# Designing a minibinder against an ECF sigma-24 subunit

The target is the RNA polymerase sigma-24 subunit, ECF subfamily, from Actinomycetes.

Target sequence: MTSEVSQSFDQVVGSSERRLLRVALMLSGSAHTAEDLVQSVFARAHRRWSRIGALEHPEAYLRTMVVNEFLSWRRRLKNRELPTAELTETPTTEDIGARQAQRDAAWRLLATLPRRQRAVLVLRYYEDLPDDEIAAVLNCTASTVRSNAARGLASLRAELPADEEC

Starting binder: DDEEDLLEELKSDIKYYKSIYNDLEEELEEEEDEEGREELEERLEHVKERIKFLMILYYIYARIFQ

Here is the predicted structure of the unmutated complex.
């Protein structure tokens, strides 16, 4: 009876992997790191699936695991941090130079944000979570969430114009 | 492919929130109540911050996927 209410691991992975990879990409700025984060989370979740699959929102639980895996990720292998902007290749044409400069600036900005500030902004603006839910995900207070958001937003206000076209 | 879908999704979200921003600006121009104006200004600032962050995400993804 309880197994009929539990969602299968393969179903939840199949429906959530793409979104989780996107969140991990936004946090880490690296496709390789994002894949490692999500694979580590899926391996841990698989071992605990009888409990996680019975939750009301197992996909939200997996998202929390991804965010916390990112935040707990150590600097022992510092070559696996966000790449520095100075290592980007020089634009090859004048036509794409302005867009490449915007991409490089966004990359430099992401690379300088503390990981917790980055996580707060992704959860607030990409995942559209209220601050109380973000506080629960990060195991901190809503006041801490607001403080981290304010600091991260101040950095963003300095770098890119609001009406920039995509 | 997943990369193009993500960039298109972000671009669509940015366009949507720019439309919301314009709607809120029109509403603010018509609002005479001081409390109402303050509430709309807070919503405008929040939407503006969301647009900026989504644009940063768009450029980061575009950089990753080239």
């Amino acid at each position: 009876m309880t197994s009929e209410v539990s969602q299968s691991f393969d179903q939840v992975v199949g429906s959530s992997e793409r979104r989780l990879l996107r969140v991990a990409l936004m946090l880490s700025g690296s496709a390789h790191t994002a894949e490692d984060l999500v694979q580590s989370v899926f391996a841990r979740a698989h071992r605990r699936w009888s409990r996680i699959g019975a939750l009301e929102h197992p996909e939200a639980y997996l998202r929390t695991m991804v965010v916390n895996e990112f935040l707990s990720w150590r600097r022992r292998l510092k070559n696996r941090e966000l790449p520095t902007a100075e290592l980007t290749e020089t634009p090859t044409t004048e036509d794409i130079g302005a867009r490449q400069a915007q991409r490089d600036a966004a990359w430099r900005l992401l690379a300088t944000l503390p990981r917790r500030q980055r996580a707060v902004l992704v959860l607030r603006y990409y995942e559209d979570l209220p601050d109380d839910e973000i506080a629960a995900v990060l195991n901190c207070t809503a006041s801490t969430v607001r403080s981290n958001a304010a600091r991260g937003l101040a950095s963003l206000r300095a770098e890119l114009p609001a009406d920039e076209e995509c | 492919d997943d990369e193009e879908d993500l960039l298109e999704e972000l671009k669509s979200d940015i366009k949507y929130y720019k439309s919301i921003y314009n709607d809120l600006e029109e509403e603010l121009e018509e609002e005479e109540d001081e409390e109402g104006r303050e509430e709309l200004e807070e919503r405008l600032e929040h939407v503006k911050e969301r647009i900026k962050f989504l644009m940063i995400l768009y450029y980061i993804y575009a950089r990753i996927f080239q």

All structures and outcomes here are computed, and none has been checked by experiment.

## Around target Y125

Binder F53, on helix 2, packs against target L121, V122, Y125 and L156. What does F53L do to the starting design?

Prediction: The modelled interaction gets weaker, and the binder can no longer be placed reliably. Leucine is still hydrophobic, but probably fills this site less well than a flat ring.

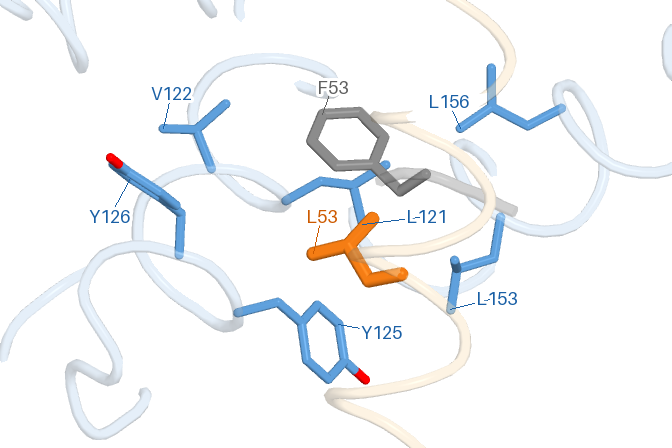
F53L near target L121, V122, Y125 and L156, with the old side chain gray, the new one orange and target residues blue. Only one of the repeated predictions is pictured each time, with dashes for its possible hydrogen bonds; only those that persist from model to model count as bonds in the text.

On the binder, L10 rests on target Y126, E49 hydrogen-bonds to Y125 and packs on it and L153, and K52 grazes R157. How does L10F/E49L/K52V fare?

Prediction: The combination is predicted to impair binding. Its placement is uncertain, and no single substitution can be blamed.

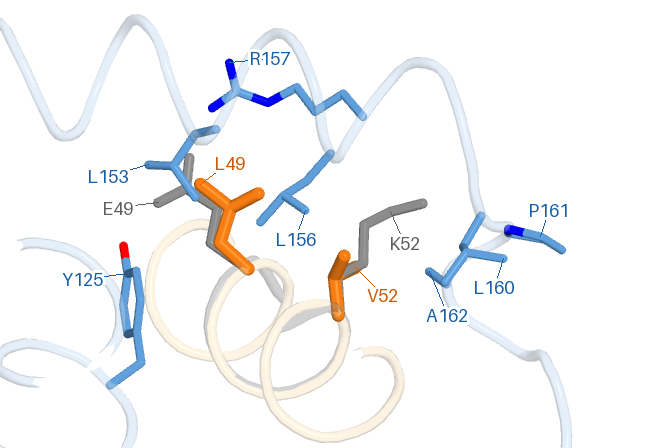
E49L/K52V, overlaid on the earlier pose, near target Y125, L153 and R157.

Binder L6 leans on target R22, while binder R50 hydrogen-bonds to the Y125 backbone and forms a salt bridge with D128. What if both change along with F53, in L6N/R50E/F53L?

Prediction: The modelled interaction weakens, with no dependable binding position. Glutamate may repel target D128, but F53L alone already costs something.

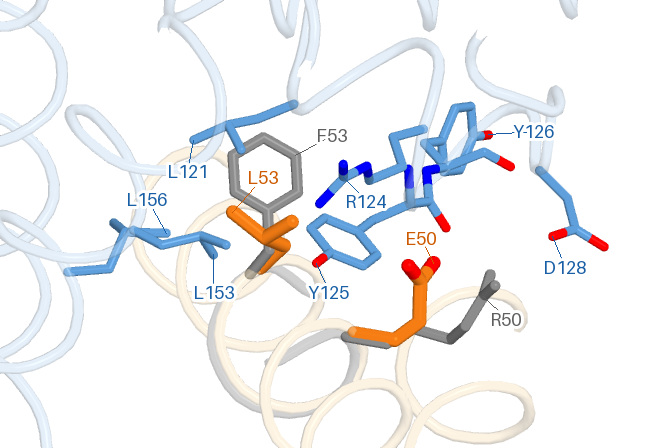
R50E/F53L, overlaid on the earlier pose, near target L121, Y125 and D128.

Methionine cannot reproduce the hydrogen bond from binder E49 to target Y125. What follows from E49M?

Prediction: Modelled binding is about the same, and the starting design stays. M49 still packs on target Y125 and L153, suggesting that the hydrogen bond is dispensable when packing persists.

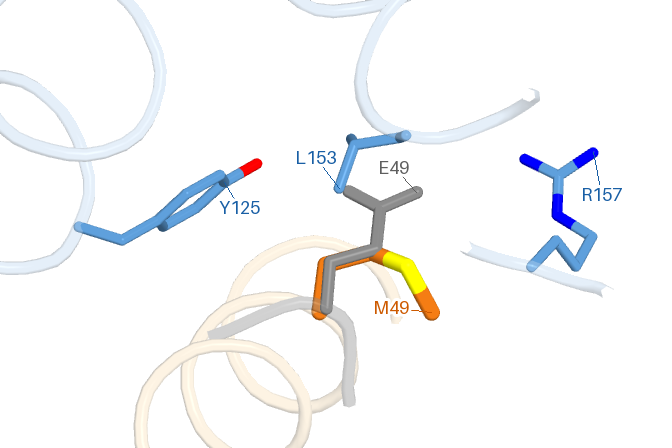
E49M beside target Y125, L153 and R157.

## The C-terminal half of helix 2

Binder I64 has no consistent contact with the target. Does I64M matter?

Prediction: It is predicted to improve binding, and is carried forward. M64 brushes target G29, R103 and A106. Its longer, flexible side chain may reach further, though such light contacts explain the gain only partly.

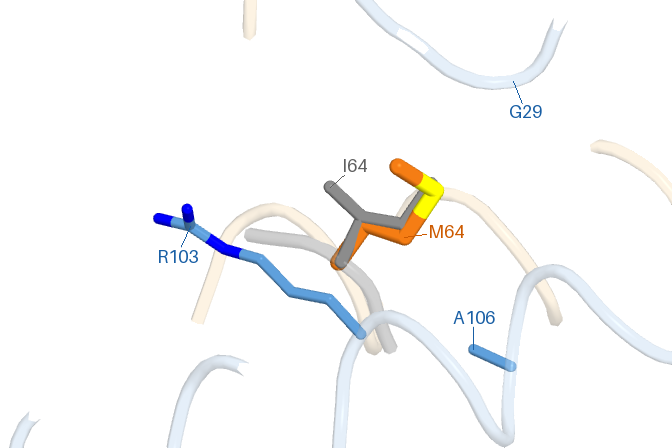
I64M near target G29, R103 and A106, with the old binder overlaid on the new pose.

Binder L54 only skims target Y125 and Y126. What happens with a ring there, in L54F?

Prediction: The modelled interaction gets much weaker, and no reliable complex emerges. There may be too little room for phenylalanine beside these tyrosines.

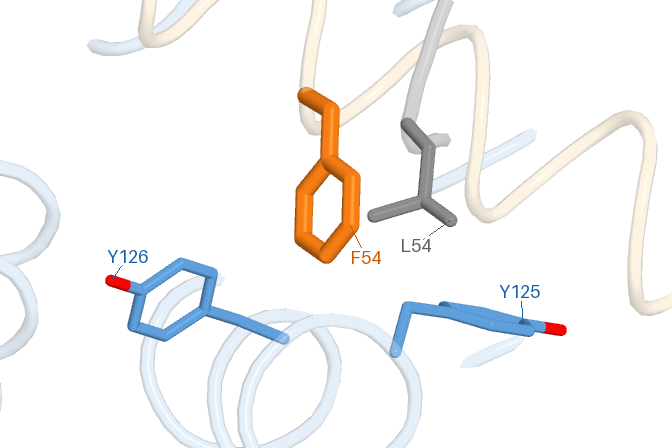
L54F beside target Y125 and Y126.

In the best design so far, binder Y59 lies against target L160. What does Y59L bring?

Prediction: Modelled binding weakens. L59 merely grazes target R103, and the binder shifts, gaining some contacts but losing those of its F53 with target L153 and its I60 with target L109. The ring may help hold the helix in position.

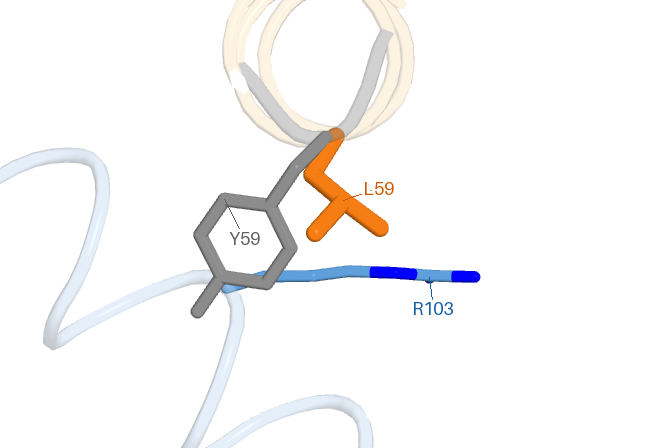
Y59L near target R103, with the old binder overlaid on the new pose.

Binder I60 packs against target A106, L109 and L110. What is the effect of removing one carbon with I60V?

Prediction: The modelled interaction gets stronger, and V60 joins M64 in the best design so far. Valine keeps the same partners, while binder F53 loses touch with target L153. The smaller side chain may fit more comfortably, but the contacts do not show why.

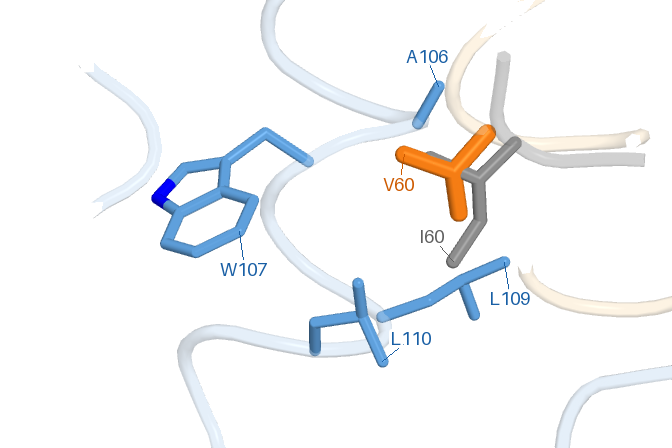
I60V among target A106, W107, L109 and L110.

Binder Y59 now rests on target L109. How does a long, charged side chain do in Y59R?

Prediction: It is predicted to impair binding severely. R59 makes only glancing contact with target L160, P161 and E164, although binder M55 picks up target C166. Since leucine also falls short, this position probably needs a broad ring.

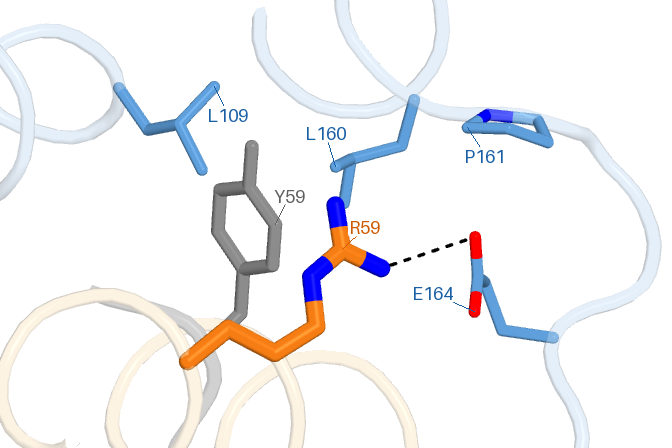
Y59R near target L109, L160, P161 and E164.

## The middle of helix 2

Binder K52 sits close to target R157, one positive charge beside another. Does K52R make a difference?

Prediction: Modelled binding hardly changes, so lysine stays. Arginine leaves the same pairing of like charges in place.

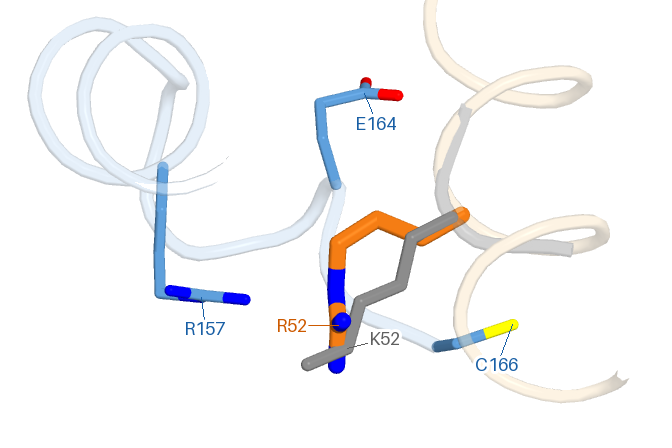
K52R near target R157, E164 and C166.

With V60 and M64 present, binder F53 still sits among target L121, V122, Y125 and L156. What does F53L do in this setting?

Prediction: The modelled interaction becomes far weaker, and placement is again uncertain. A loss in both backgrounds suggests that this ring anchors the binder.

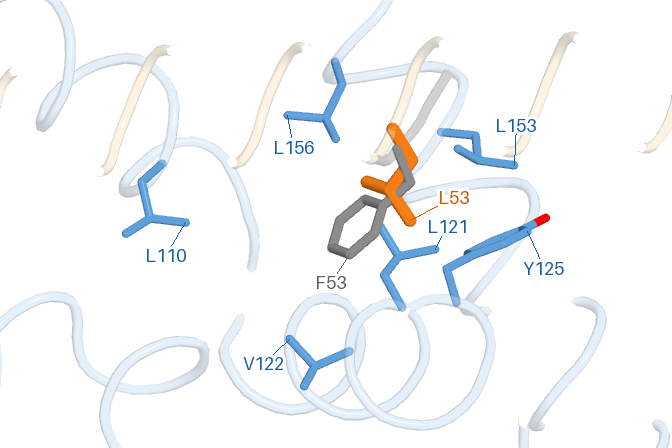
F53L among target L121, V122, Y125 and L156.

Binder L6 now touches target R22 and M26, binder E49 still engages Y125 and L153, and binder K52 remains near R157. What comes of L6T/E49T/K52R?

Prediction: Together they are predicted to impair binding greatly. T6 loses target M26, T49 keeps its packing without the hydrogen bond, and R52 still faces a like charge. Other contacts rearrange, with binder D2 losing target R18 and binder Y59 and V60 leaving L109. K52R alone is neutral, so the threonines are plausible causes, but neither is isolated.

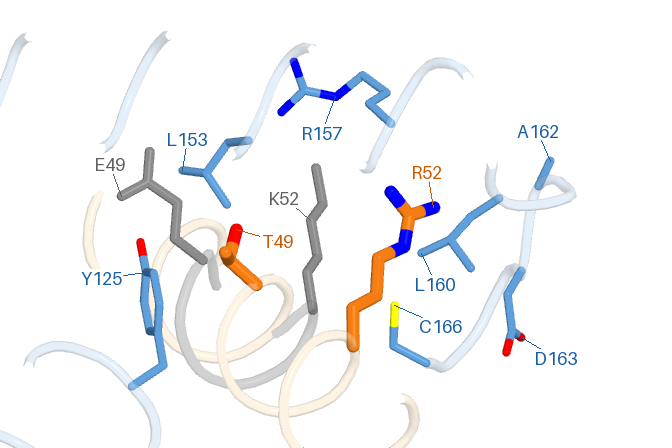
E49T/K52R near target Y125, L153 and R157.

Binder K52 still neighbors the positive target R157. What happens with an uncharged ring, in K52Y?

Prediction: The modelled interaction gets much stronger, and Y52 is kept. It packs on target L153, L156, R157 and A162 and hydrogen-bonds to the backbone of L156, R157 and L160. Binder V60 also reaches target W107. Tyrosine probably helps by removing repulsion, covering nonpolar surface and offering a hydroxyl to the backbone.

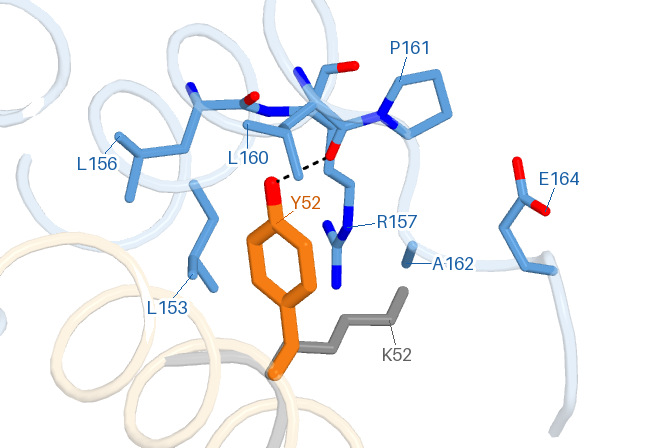
K52Y among target L153, L156, R157, L160 and A162.

Binder E49 now has a salt bridge to target R124 besides its Y125 and L153 contacts. Binder R50 pairs with target D128, and binder Y61 packs on L25 and M26 while hydrogen-bonding to the L25 backbone. How does E49D/R50Q/Y61F compare?

Prediction: The set is predicted to improve binding, and all three are carried forward. D49 keeps its packing and pairs with target R157 instead. Q50 hydrogen-bonds to target D128 and the Y125 backbone, F61 keeps its packing, and binder Y17 gains a hydrogen bond to D128. The polar network may be better matched, but the credit cannot be divided.

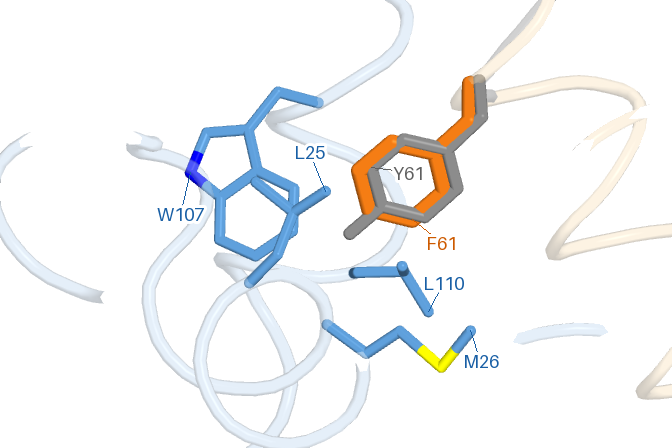
Y61F near target L25, M26, W107 and L110.

## Helix 1 and the rim

Binder D2 forms a salt bridge with target R18. What does D2F do?

Prediction: Modelled binding is essentially unchanged, and D2 stays. F2 packs on target L21, R22 and L25, while binder L6 loses M26. The new packing may simply offset the losses.

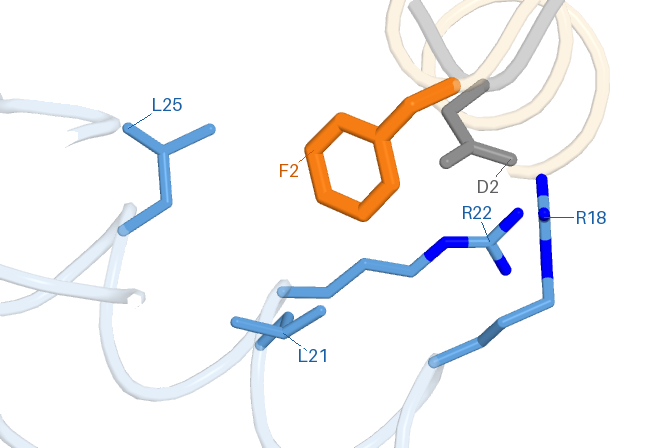
D2F near target R18, L21, R22 and L25.

Binder E9 has salt bridges to target R19 and R22 and a hydrogen bond to Y126. What about E9L?

Prediction: The modelled interaction holds roughly steady, and the substitution is not kept. L9 only brushes target R22 and Y126, so the lost polar contacts seem to add little, perhaps because water competes for them.

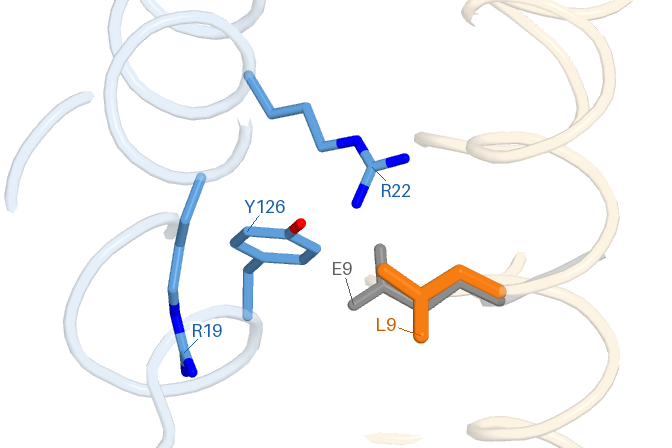
E9L near target R19, R22 and Y126.

Binder L6 lies against target R22 and M26. How does the larger side chain of L6F fare?

Prediction: Modelled binding barely moves, so L6 remains. F6 adds target Y126 and binder D2 pairs with R22, but binder E9 loses its links to R19 and Y126. These changes may cancel.

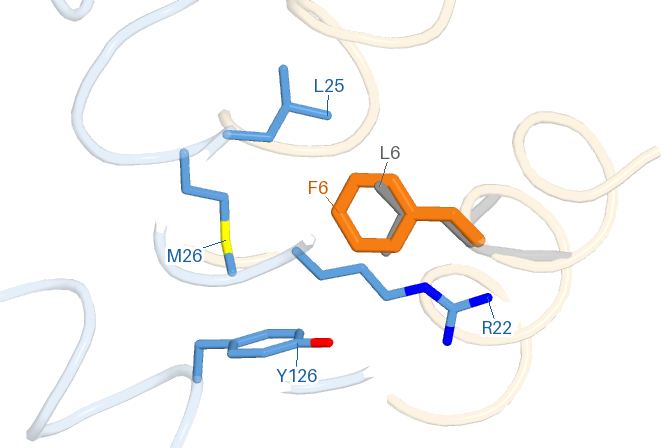
L6F near target R22, L25, M26 and Y126.

Binder R63, late in helix 2, packs on target A106. What does R63I change?

Prediction: There is no clear change in modelled binding, and R63 stays. I63 touches target Q102 as well as A106, suggesting that the charge matters little here.

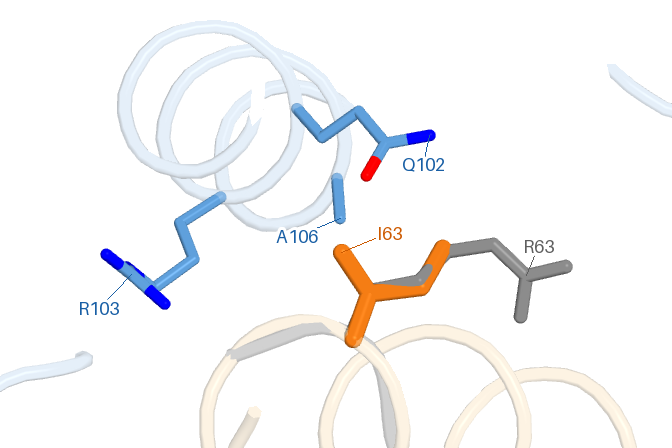
R63I near target Q102, R103 and A106.

## What the target wants

The best design overall carries E49D/R50Q/K52Y/I60V/Y61F/I64M. It is predicted to bind far better than the start, with a confidently modelled interface.

Final binder: DDEEDLLEELKSDIKYYKSIYNDLEEELEEEEDEEGREELEERLEHVKDQIYFLMILYYVFARMFQ

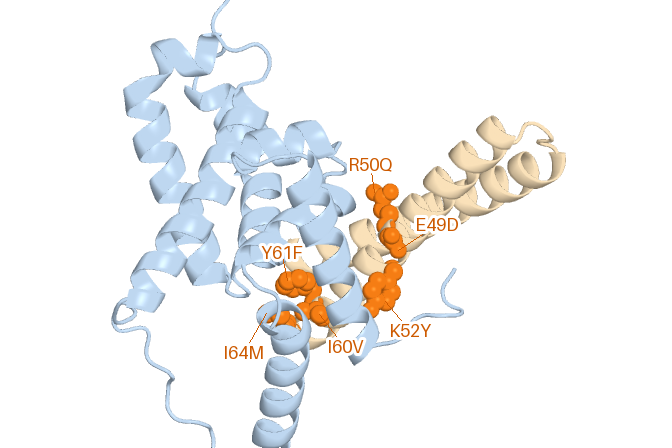
The final complex, with the target pale blue, the binder pale orange and side chains that differ from the start as orange spheres.

The predictions favor an interface carried by binder helix 2, with rings in specific places: Y52 against target L153, L156 and R157, F53 against L121, V122 and Y125, and Y59 against L109 and L160. They favor modest size in between, with binder L54 beside target Y126 and V60 against A106, W107, L109 and L110, and a flexible M64 reaching target G29 and W107.

Binder D49 and Q50 offer polar partners to target R157 and D128, and F61 covers target L25 and M26, though these three are supported only as a set. Binder positions 2, 6, 9 and 63 each tolerate a hydrophobic substitution without predicted gain.

The predictions argue against a positive charge at binder position 52, leucine at 53, phenylalanine at 54, and leucine or arginine in place of the ring at 59.